# Minibinder edits against a DUF6285 domain-containing protein

The target is a DUF6285 domain-containing protein from Oxalobacteraceae.

Target sequence: MSDRPDGQDLLRTAREELMKRLLPALPADLRYQALMIANAMAIAARELDAGAAGQLQELAGQRALLQDAESEAPGNPEQLRQSLTSGRKRLGAAIRLGEFDADKPAHQALLRHLASSARDKVAIYNPKLLSSGDAR

Starting binder: SEAERRLRAARRAFRNLMRAKRAFDRAKEKAKENGGEPADKRMARLFGVQGSTALFNFALNLLRTGRTDRRALRELAGVLELTDEFALRD

Predicted structure:
């Protein structure tokens, strides 16, 4: 549990002030830029709310699909990022080599992994795009 | 067919974004004297936000159609490979 107000609370408050007080006072030619700034604040707040849970789930999925026996937990956020980047490259290469084609045993596990990962990321970047049948 | 319409729209949006990103990368490479700091930072932020949204929305809609042929798998591999291209973190 993080201290309050935390970074995501500050971002939401700043976004509200921007949208309610600053945006109406801006010239029309700057309105789009202000909306982009507000959207970036909302994304950052949702990313902070999510924490590392989605990233750790993605890493675990990568390691299961790649049968990585060296399953050492990352010690810090930079190690997590590097492990995810490496795992994405390795998984992409394995897909291109046919290791997850429809006739392979791990085919459905790959699809579930990618769907879960994509859903978590859409929830951060634009949750309005999630269908009513899955994540909402 | 609604799922197919959503996939076509998501794929079109992603392809348009990738064309814009390639044009931006070419212009950045050639414009070494480009001192337009605010425009460069805004364009990078635009591609980061819109790119990640388009990329993962495309992947999600592709997976929802149930298409598992080689083209779909190659596209999903591409999503994985491009994930870090649009990340907002350094």
């Amino acid at each position: 549990m993080s201290d309050r107000p935390d970074g995501q609370d500050l971002l939401r408050t700043a976004r509200e002030e921007l949208m309610k007080r600053l945006l109406p006072a801006l010239p029309a030619d700057l309105r789009y830029q202000a909306l982009m700034i507000a959207n970036a604040m909302a994304i950052a707040a949702r990313e902070l709310d999510a924490g590392a849970a989605g990233q750790l789930q993605e890493l675990a999925g990568q390691r299961a699909l790649l049968q990585d026996a060296e399953s050492e937990a990352p010690g810090n956020p930079e190690q997590l990022r590097q492990s995810l980047t490496s795992g994405r490259k390795r998984l992409g290469a394995a897909i291109r080599l046919g290791e997850f084609d429809a006739d392979k045993p791990a085919h459905q596990a790959l699809l579930r992994h990618l769907a879960s990962s994509a859903r978590d990321k859409v929830a951060i970047y634009n949750p309005k795009l999630l269908s009513s049948g899955d994540a909402r | 067919s609604e799922a197919e319409r959503r996939l076509r729209a998501a794929r079109r949006a992603f392809r348009n974004l990738m064309r814009a990103k390639r044009a931006f990368d070419r212009a950045k490479e050639k414009a070494k004297e480009n001192g337009g700091e605010p425009a460069d930072k805004r364009m990078a932020r635009l591609f980061g936000v819109q790119g990640s949204t388009a990329l993962f929305n495309f992947a999600l809609n592709l997976l929802r159609t149930g298409r598992t042929d080689r083209r779909a798998l190659r596209e999903l591999a591409g999503v994985l490979e491009l994930t870090d291209e649009f990340a907002l973190r350094d």

All structures and binding changes here are computed, and none is confirmed by measurement.

## Helices 2 and 3 and the neighboring loops

Mutant 1 changes A to S at position 59, A to K at 77 and R to H at 89. The original residues respectively graze target A118, nestle against target G92, I95 and R96, and lie near target R81. Predicted affinity is far lower, and no reliable complex emerges. Lysine may be too long and too positive for the snug site beside target R96, though the edits are not separated.

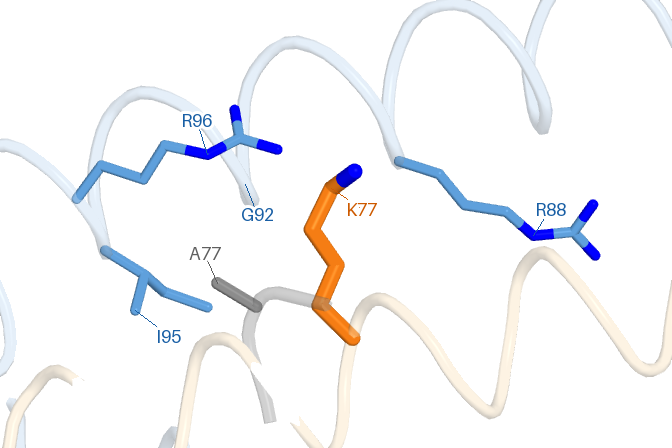
A to K at position 77 with target R88, G92, I95 and R96; old side chains are gray, new ones orange and target residues blue. These views use one predicted model apiece and draw its polar contacts as dashes; some don't hold up in repeat predictions, and the text doesn't count them.

Mutant 2 changes L to W at position 46, F to Y at 56 and T to I at 68. The old side chains touch target M36, K121 and Y125, and H107, respectively. The modelled interface is about as good as before. W46 adds target I37, Y56 trades Y125 for A118, and I68 adds L111. These sites seem to accept extra bulk without net benefit, and the starting design stays.

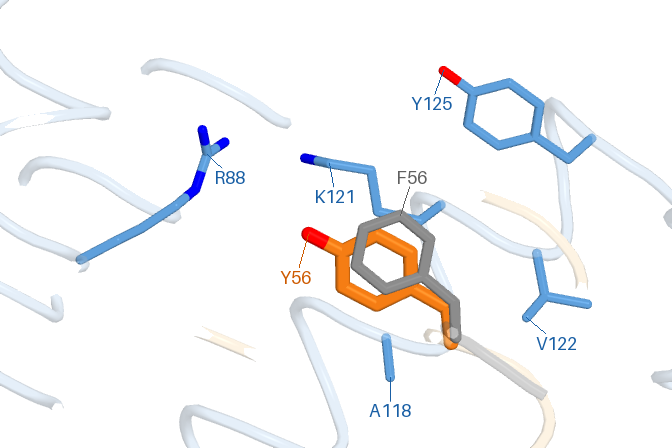
F to Y at position 56 with target A118, K121, V122 and Y125.

Mutant 3 changes F to R at position 47, L to S at 63 and G to L at 78. F47 has no lasting contact, L63 rests against target L111, L114 and A115, and G78 skims target R96. Predicted affinity is far higher, and all three edits carry forward. R47 reaches target M36, and binder M43 now meets target Q33. S63 keeps only A115, and L78 still just skims R96. Better coverage around M36 may help, as may a leucine that favors helix more than glycine does, but no edit is isolated.

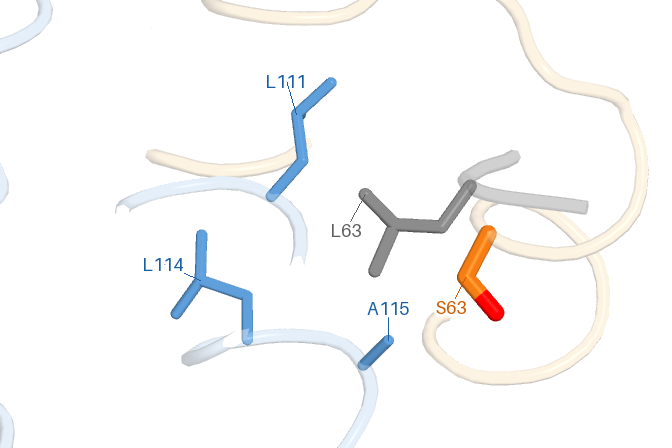
L to S at position 63 with target L111, L114 and A115.

Mutant 4 changes L to Y at position 46, F to M at 56 and L to P at 80. L46 covers target M36 and I37, F56 lies against target K121 and Y125, and L80 contacts target R88, L91 and L114. It ranks far lower than the best design so far and yields no trustworthy binding mode. Proline is a likely cause, since it would disrupt helix 3 while removing a hydrophobic contact.

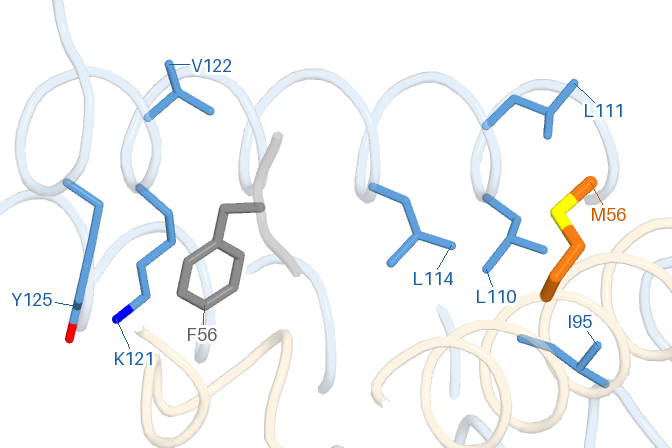
F to M at position 56, overlaid on the earlier design's pose, with target K121, V122 and Y125.

## Polar contacts and the interface edges

Mutant 5 changes Q to R at position 50, R to T at 64 and E to R at 81. Q50 hydrogen-bonds to target Y32 and touches M36, R64 hydrogen-bonds to the backbone of target L129, and E81 forms a salt bridge with target R96. The predicted effect is strongly negative. R50 preserves its contacts, but binder T64 and R81 hold none. Losing both polar links, with a positive charge now near target R96, plausibly explains the drop.

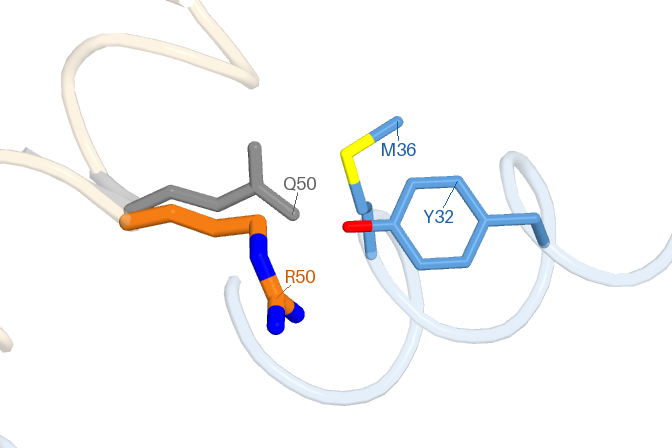
Q to R at position 50 with target Y32 and M36.

Mutant 6 changes A to F at position 59, T to M at 68 and R to Y at 89. A59 grazes target A118, T68 touches target H107, and R89 sits near the like charges of target R81 and R88. Predicted affinity is essentially unchanged, and the edits are not kept. F59 reaches target L114, M68 adds L110 and L111, and Y89 loses contact. The contacts do not explain why more packing and less repulsion bring no gain.

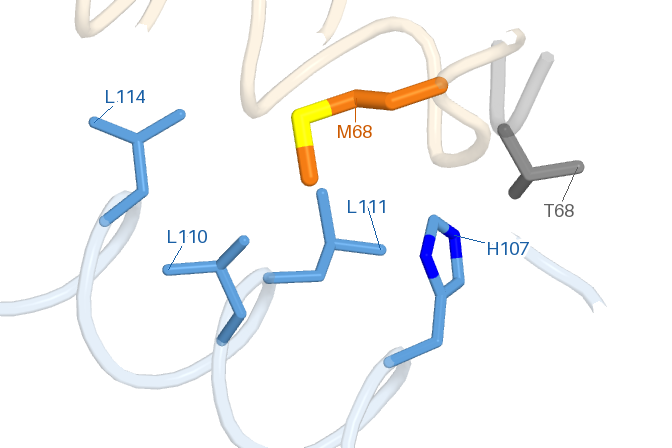
T to M at position 68 with target H107, L110, L111 and L114.

Mutant 7 changes R to F at position 47, T to S at 68 and T to D at 83, where the old residues touch target M36, H107 and R88, respectively. The modelled interface deteriorates. F47 still touches M36, S68 makes a backbone hydrogen bond with H107, and D83 gains a salt bridge to R88. However, binder R64 and D84 lose their hydrogen bonds to target L129 and T85, which may outweigh the gains.

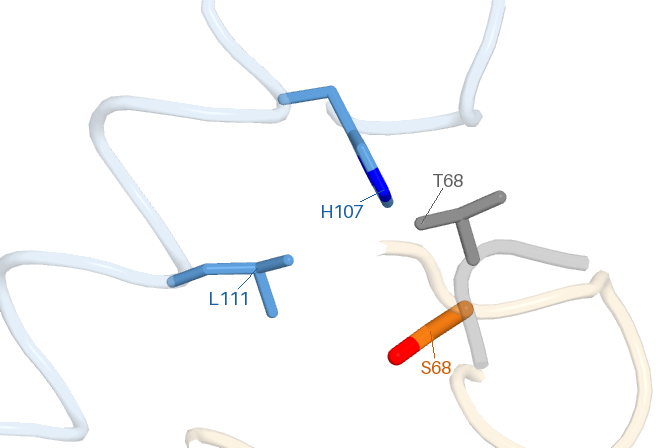
T to S at position 68 with target H107 and L111.

## Helix 2 along target A118 to L129

Mutant 8 changes S to V at position 52, T to V at 53 and N to R at 57. S52 contacts target Y125, T53 brushes it and nearby residues, and N57 hydrogen-bonds to target N126 and touches L129. This set is predicted to impair binding. Both valines meet Y125, while R57 reaches L129 and A135 but gives up N126. Binder R64 also loses its backbone bond. The short amide at 57 probably fits better than a long cation.

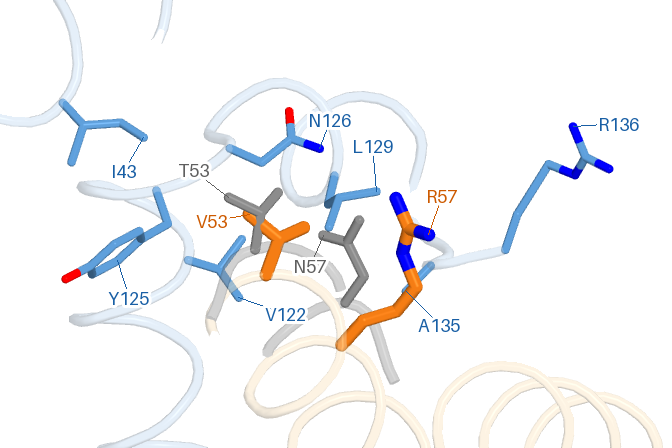
N to R at position 57 and T to V at 53 with target Y125, N126, L129 and A135.

Mutant 9 changes R to D at position 6, F to I at 56 and E to D at 81. R6, on helix 1, has no stable partner, F56 lies against target K121 and Y125, and E81 pairs with target R96. It ranks lower. D6 gains a salt bridge to target R136, I56 adds V122, and D81 keeps R96. The hydrogen bonds from binder N57 and R64 disappear, suggesting a costly shift of helix 2.

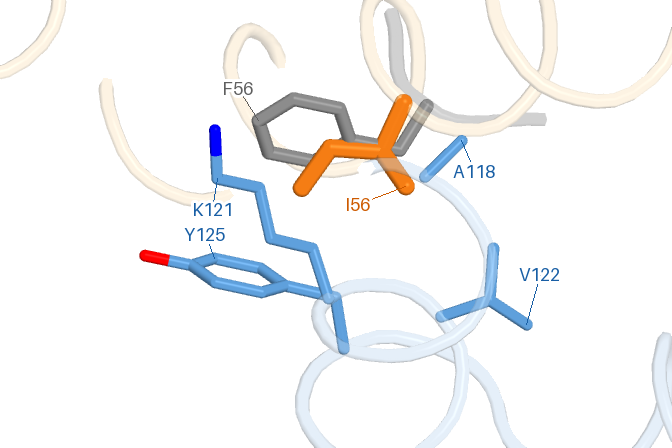
F to I at position 56 with target A118, K121, V122 and Y125.

Mutant 10 changes F to L at position 56, L to Q at 60 and D to N at 90. F56 contacts target K121 and Y125, L60 fits against target R119, V122 and L129, and D90 skims target K89. Predicted affinity falls sharply. L56 retains its partners and N90 has none. Q60 only brushes the target, and the N57 and R64 hydrogen bonds vanish. Glutamine likely covers this largely hydrophobic patch poorly.

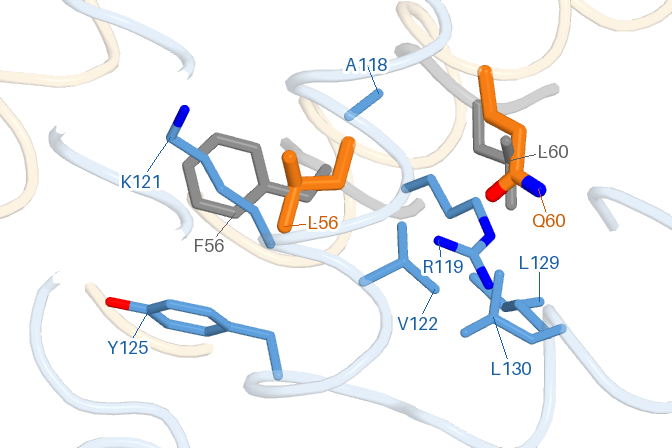
L to Q at position 60 and F to L at 56 with target K121, V122, Y125 and L129.

Mutant 11 changes Q to R at position 50, L to I at 60 and L to A at 76. The old residues contact target Y32 and M36; R119, V122 and L129; and L114, respectively. The modelled interface deteriorates greatly. R50 keeps only its Y32 bond, I60 touches A118 and V122 but misses L129, and A76 hardly reaches L114. Binder R64 again loses its bond. Thinner packing on both helices may be responsible.

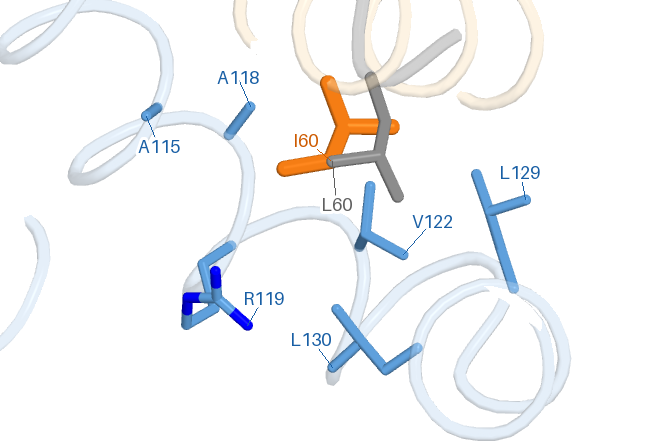
L to I at position 60 with target A118, R119, V122 and L129.

Mutant 12 changes L to F at position 46, L to H at 60 and L to M at 73. These leucines touch target M36 and I37; R119, V122 and L129; and D101, respectively. It ranks far lower. M73 finds target I95, F100 and H107, but F46 loses I37, H60 merely grazes A115, and the R64 bond breaks. Failing to cover target V122 and L129 again looks costly.

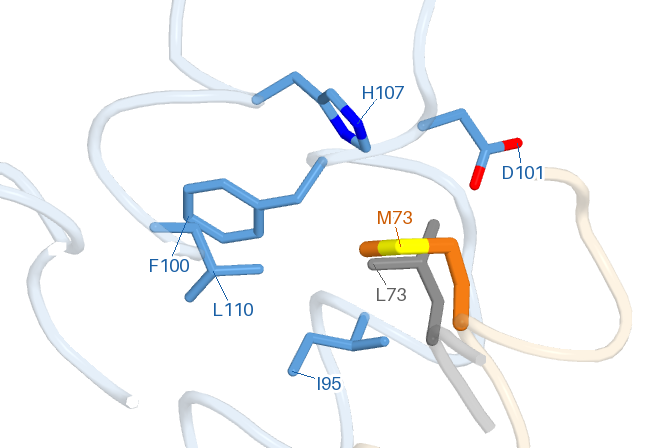
L to M at position 73 with target I95, F100, D101 and H107.

## The end of helix 2, the loop and helix 3

Mutant 13 changes N to L at position 61, S to L at 63 and T to S at 68. N61 skims target L129, S63 touches target A115, and T68 rests on target H107. Predicted affinity is higher, and this becomes the best design so far. L61 settles against L129, the restored L63 regains L114, and S68 makes only glancing contacts. The leucines plausibly help by covering hydrophobic surface, though neither is tested alone.

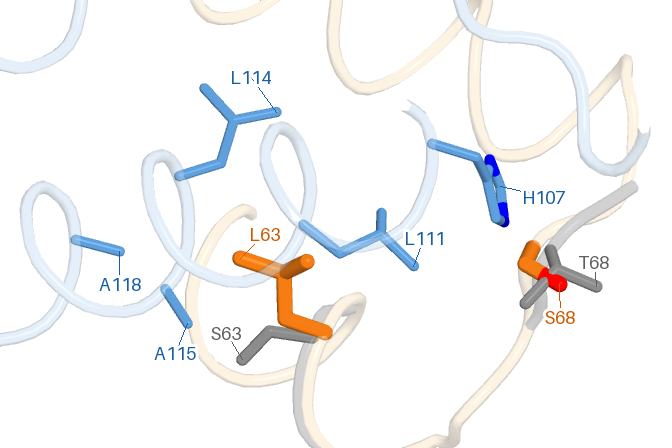
S to L at position 63 and T to S at 68 with target H107, L111, L114 and A115.

Mutant 14 changes S to D at position 68, L to M at 76 and R to K at 89. S68 brushes target A102, H107 and L111, L76 contacts target L114, and R89 lies near target R81 and R88. The predicted effect is neutral, so the edits are dropped. D68 hydrogen-bonds to H107, M76 adds L111, and K89 loses contact. Position 68 appears tolerant of varied chemistry.

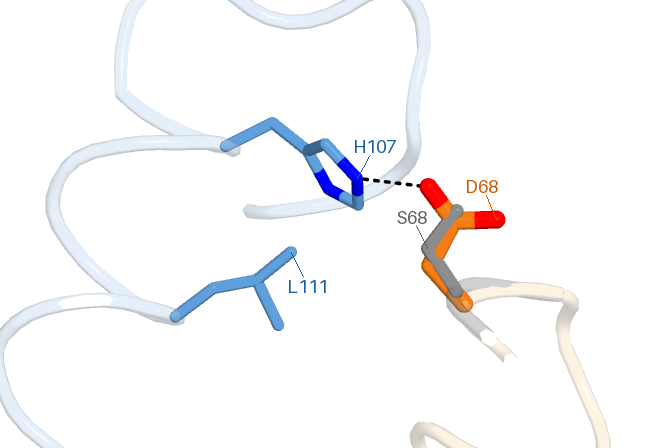
S to D at position 68 with target H107 and L111.

Mutant 15 changes E to N at position 2, R to M at 5 and E to D at 81. Only E81 has a steady partner, target R96. The mutant ranks about the same and is not kept. The helix 1 positions still make no lasting contact, and D81 preserves the salt bridge. The shorter acid seems sufficient, so mutant 9 probably suffers from its other edits.

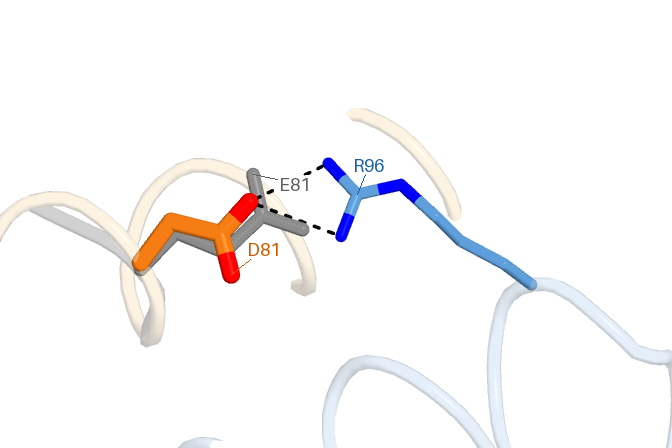
E to D at position 81 with target R96.

Mutant 16 changes Q to V at position 50, T to F at 53 and L to E at 80. Q50 bonds to target Y32 and touches M36, T53 touches target Y125, and L80 contacts target R88, L91 and L114. The combination is predicted to impair binding. V50 touches M36, N39 and A40 but cannot bond to Y32, and F53 adds N126. E80 loses L114 and approaches the like charge of target E58, likely a poor setting for an acid.

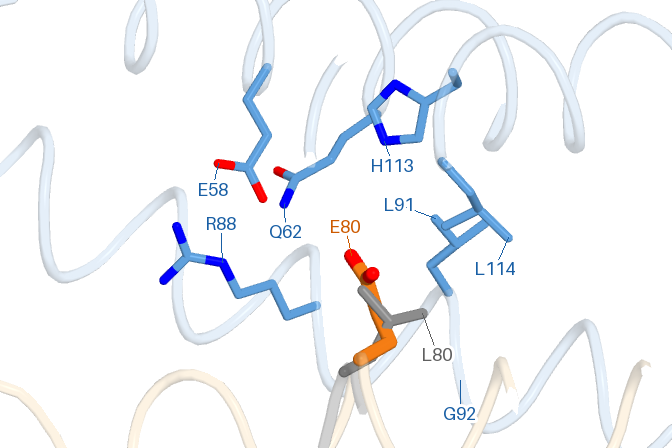
L to E at position 80 with target E58, R88, L91 and L114.

Mutant 17 changes F to N at position 56, L to Y at 60 and E to Q at 81. F56 contacts target K121 and Y125, L60 covers target A118, V122 and L129, and E81 pairs with target R96. Predicted affinity holds level, and the edits are not kept. N56 retains only K121, Y60 spans V122, L129 and L130, and Q81 hydrogen-bonds to R96. Unlike the other replacements at 60, tyrosine still covers both V122 and L129, which may explain the tolerance.

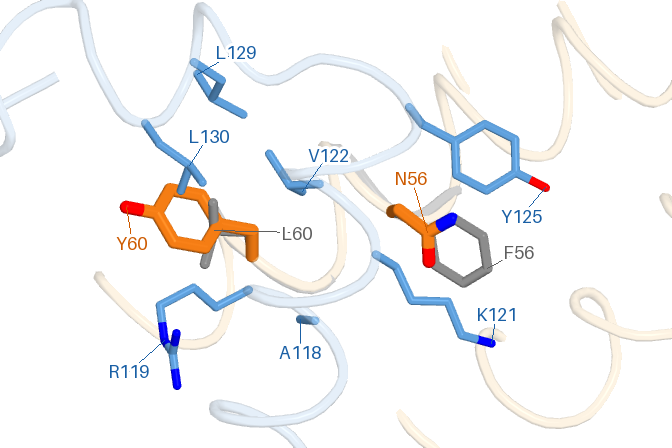
L to Y at position 60 and F to N at 56 with target K121, V122, L129 and L130.

## What this target wants from a binder

Mutant 13 is the best design overall, with a confidently modelled interface and far higher predicted affinity than the start. Its net edits are F to R at position 47, N to L at 61, T to S at 68 and G to L at 78.

Final binder: SEAERRLRAARRAFRNLMRAKRAFDRAKEKAKENGGEPADKRMARLRGVQGSTALFNFALLLLRTGRSDRRALRELALVLELTDEFALRD

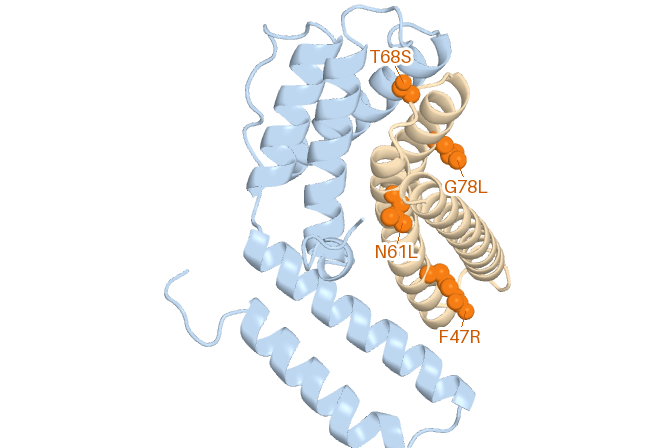
The final complex, with the target pale blue, the binder pale orange and side chains that differ from the start as orange spheres.

The predictions favor hydrophobic coverage from binder helices 2 and 3. Position 60 needs a side chain that spans target V122 and L129, as leucine and tyrosine do. Leucines at 61, 63, 76 and 80 cover target L129, A115, L114 and L91, and small A77 fits beside target G92. Binder M43, L46 and R47 gather around target M36.

The favored polar links join binder Q50 to target Y32, N57 to N126, R64 to the L129 backbone, and D84 to T85 and R88. Position 81 suits an acid or amide facing target R96. Positions 56 and 68 are more permissive, and extra contacts there bring no clear predicted gain.

Because edits come in groups, the warnings are inferences. The predictions disfavor proline or an acid at 80, positive charge at 77 or 81, replacing Q50 with arginine or valine, and glutamine, histidine or isoleucine at 60. They also disfavor gaining new contacts at the cost of the N57 and R64 hydrogen bonds.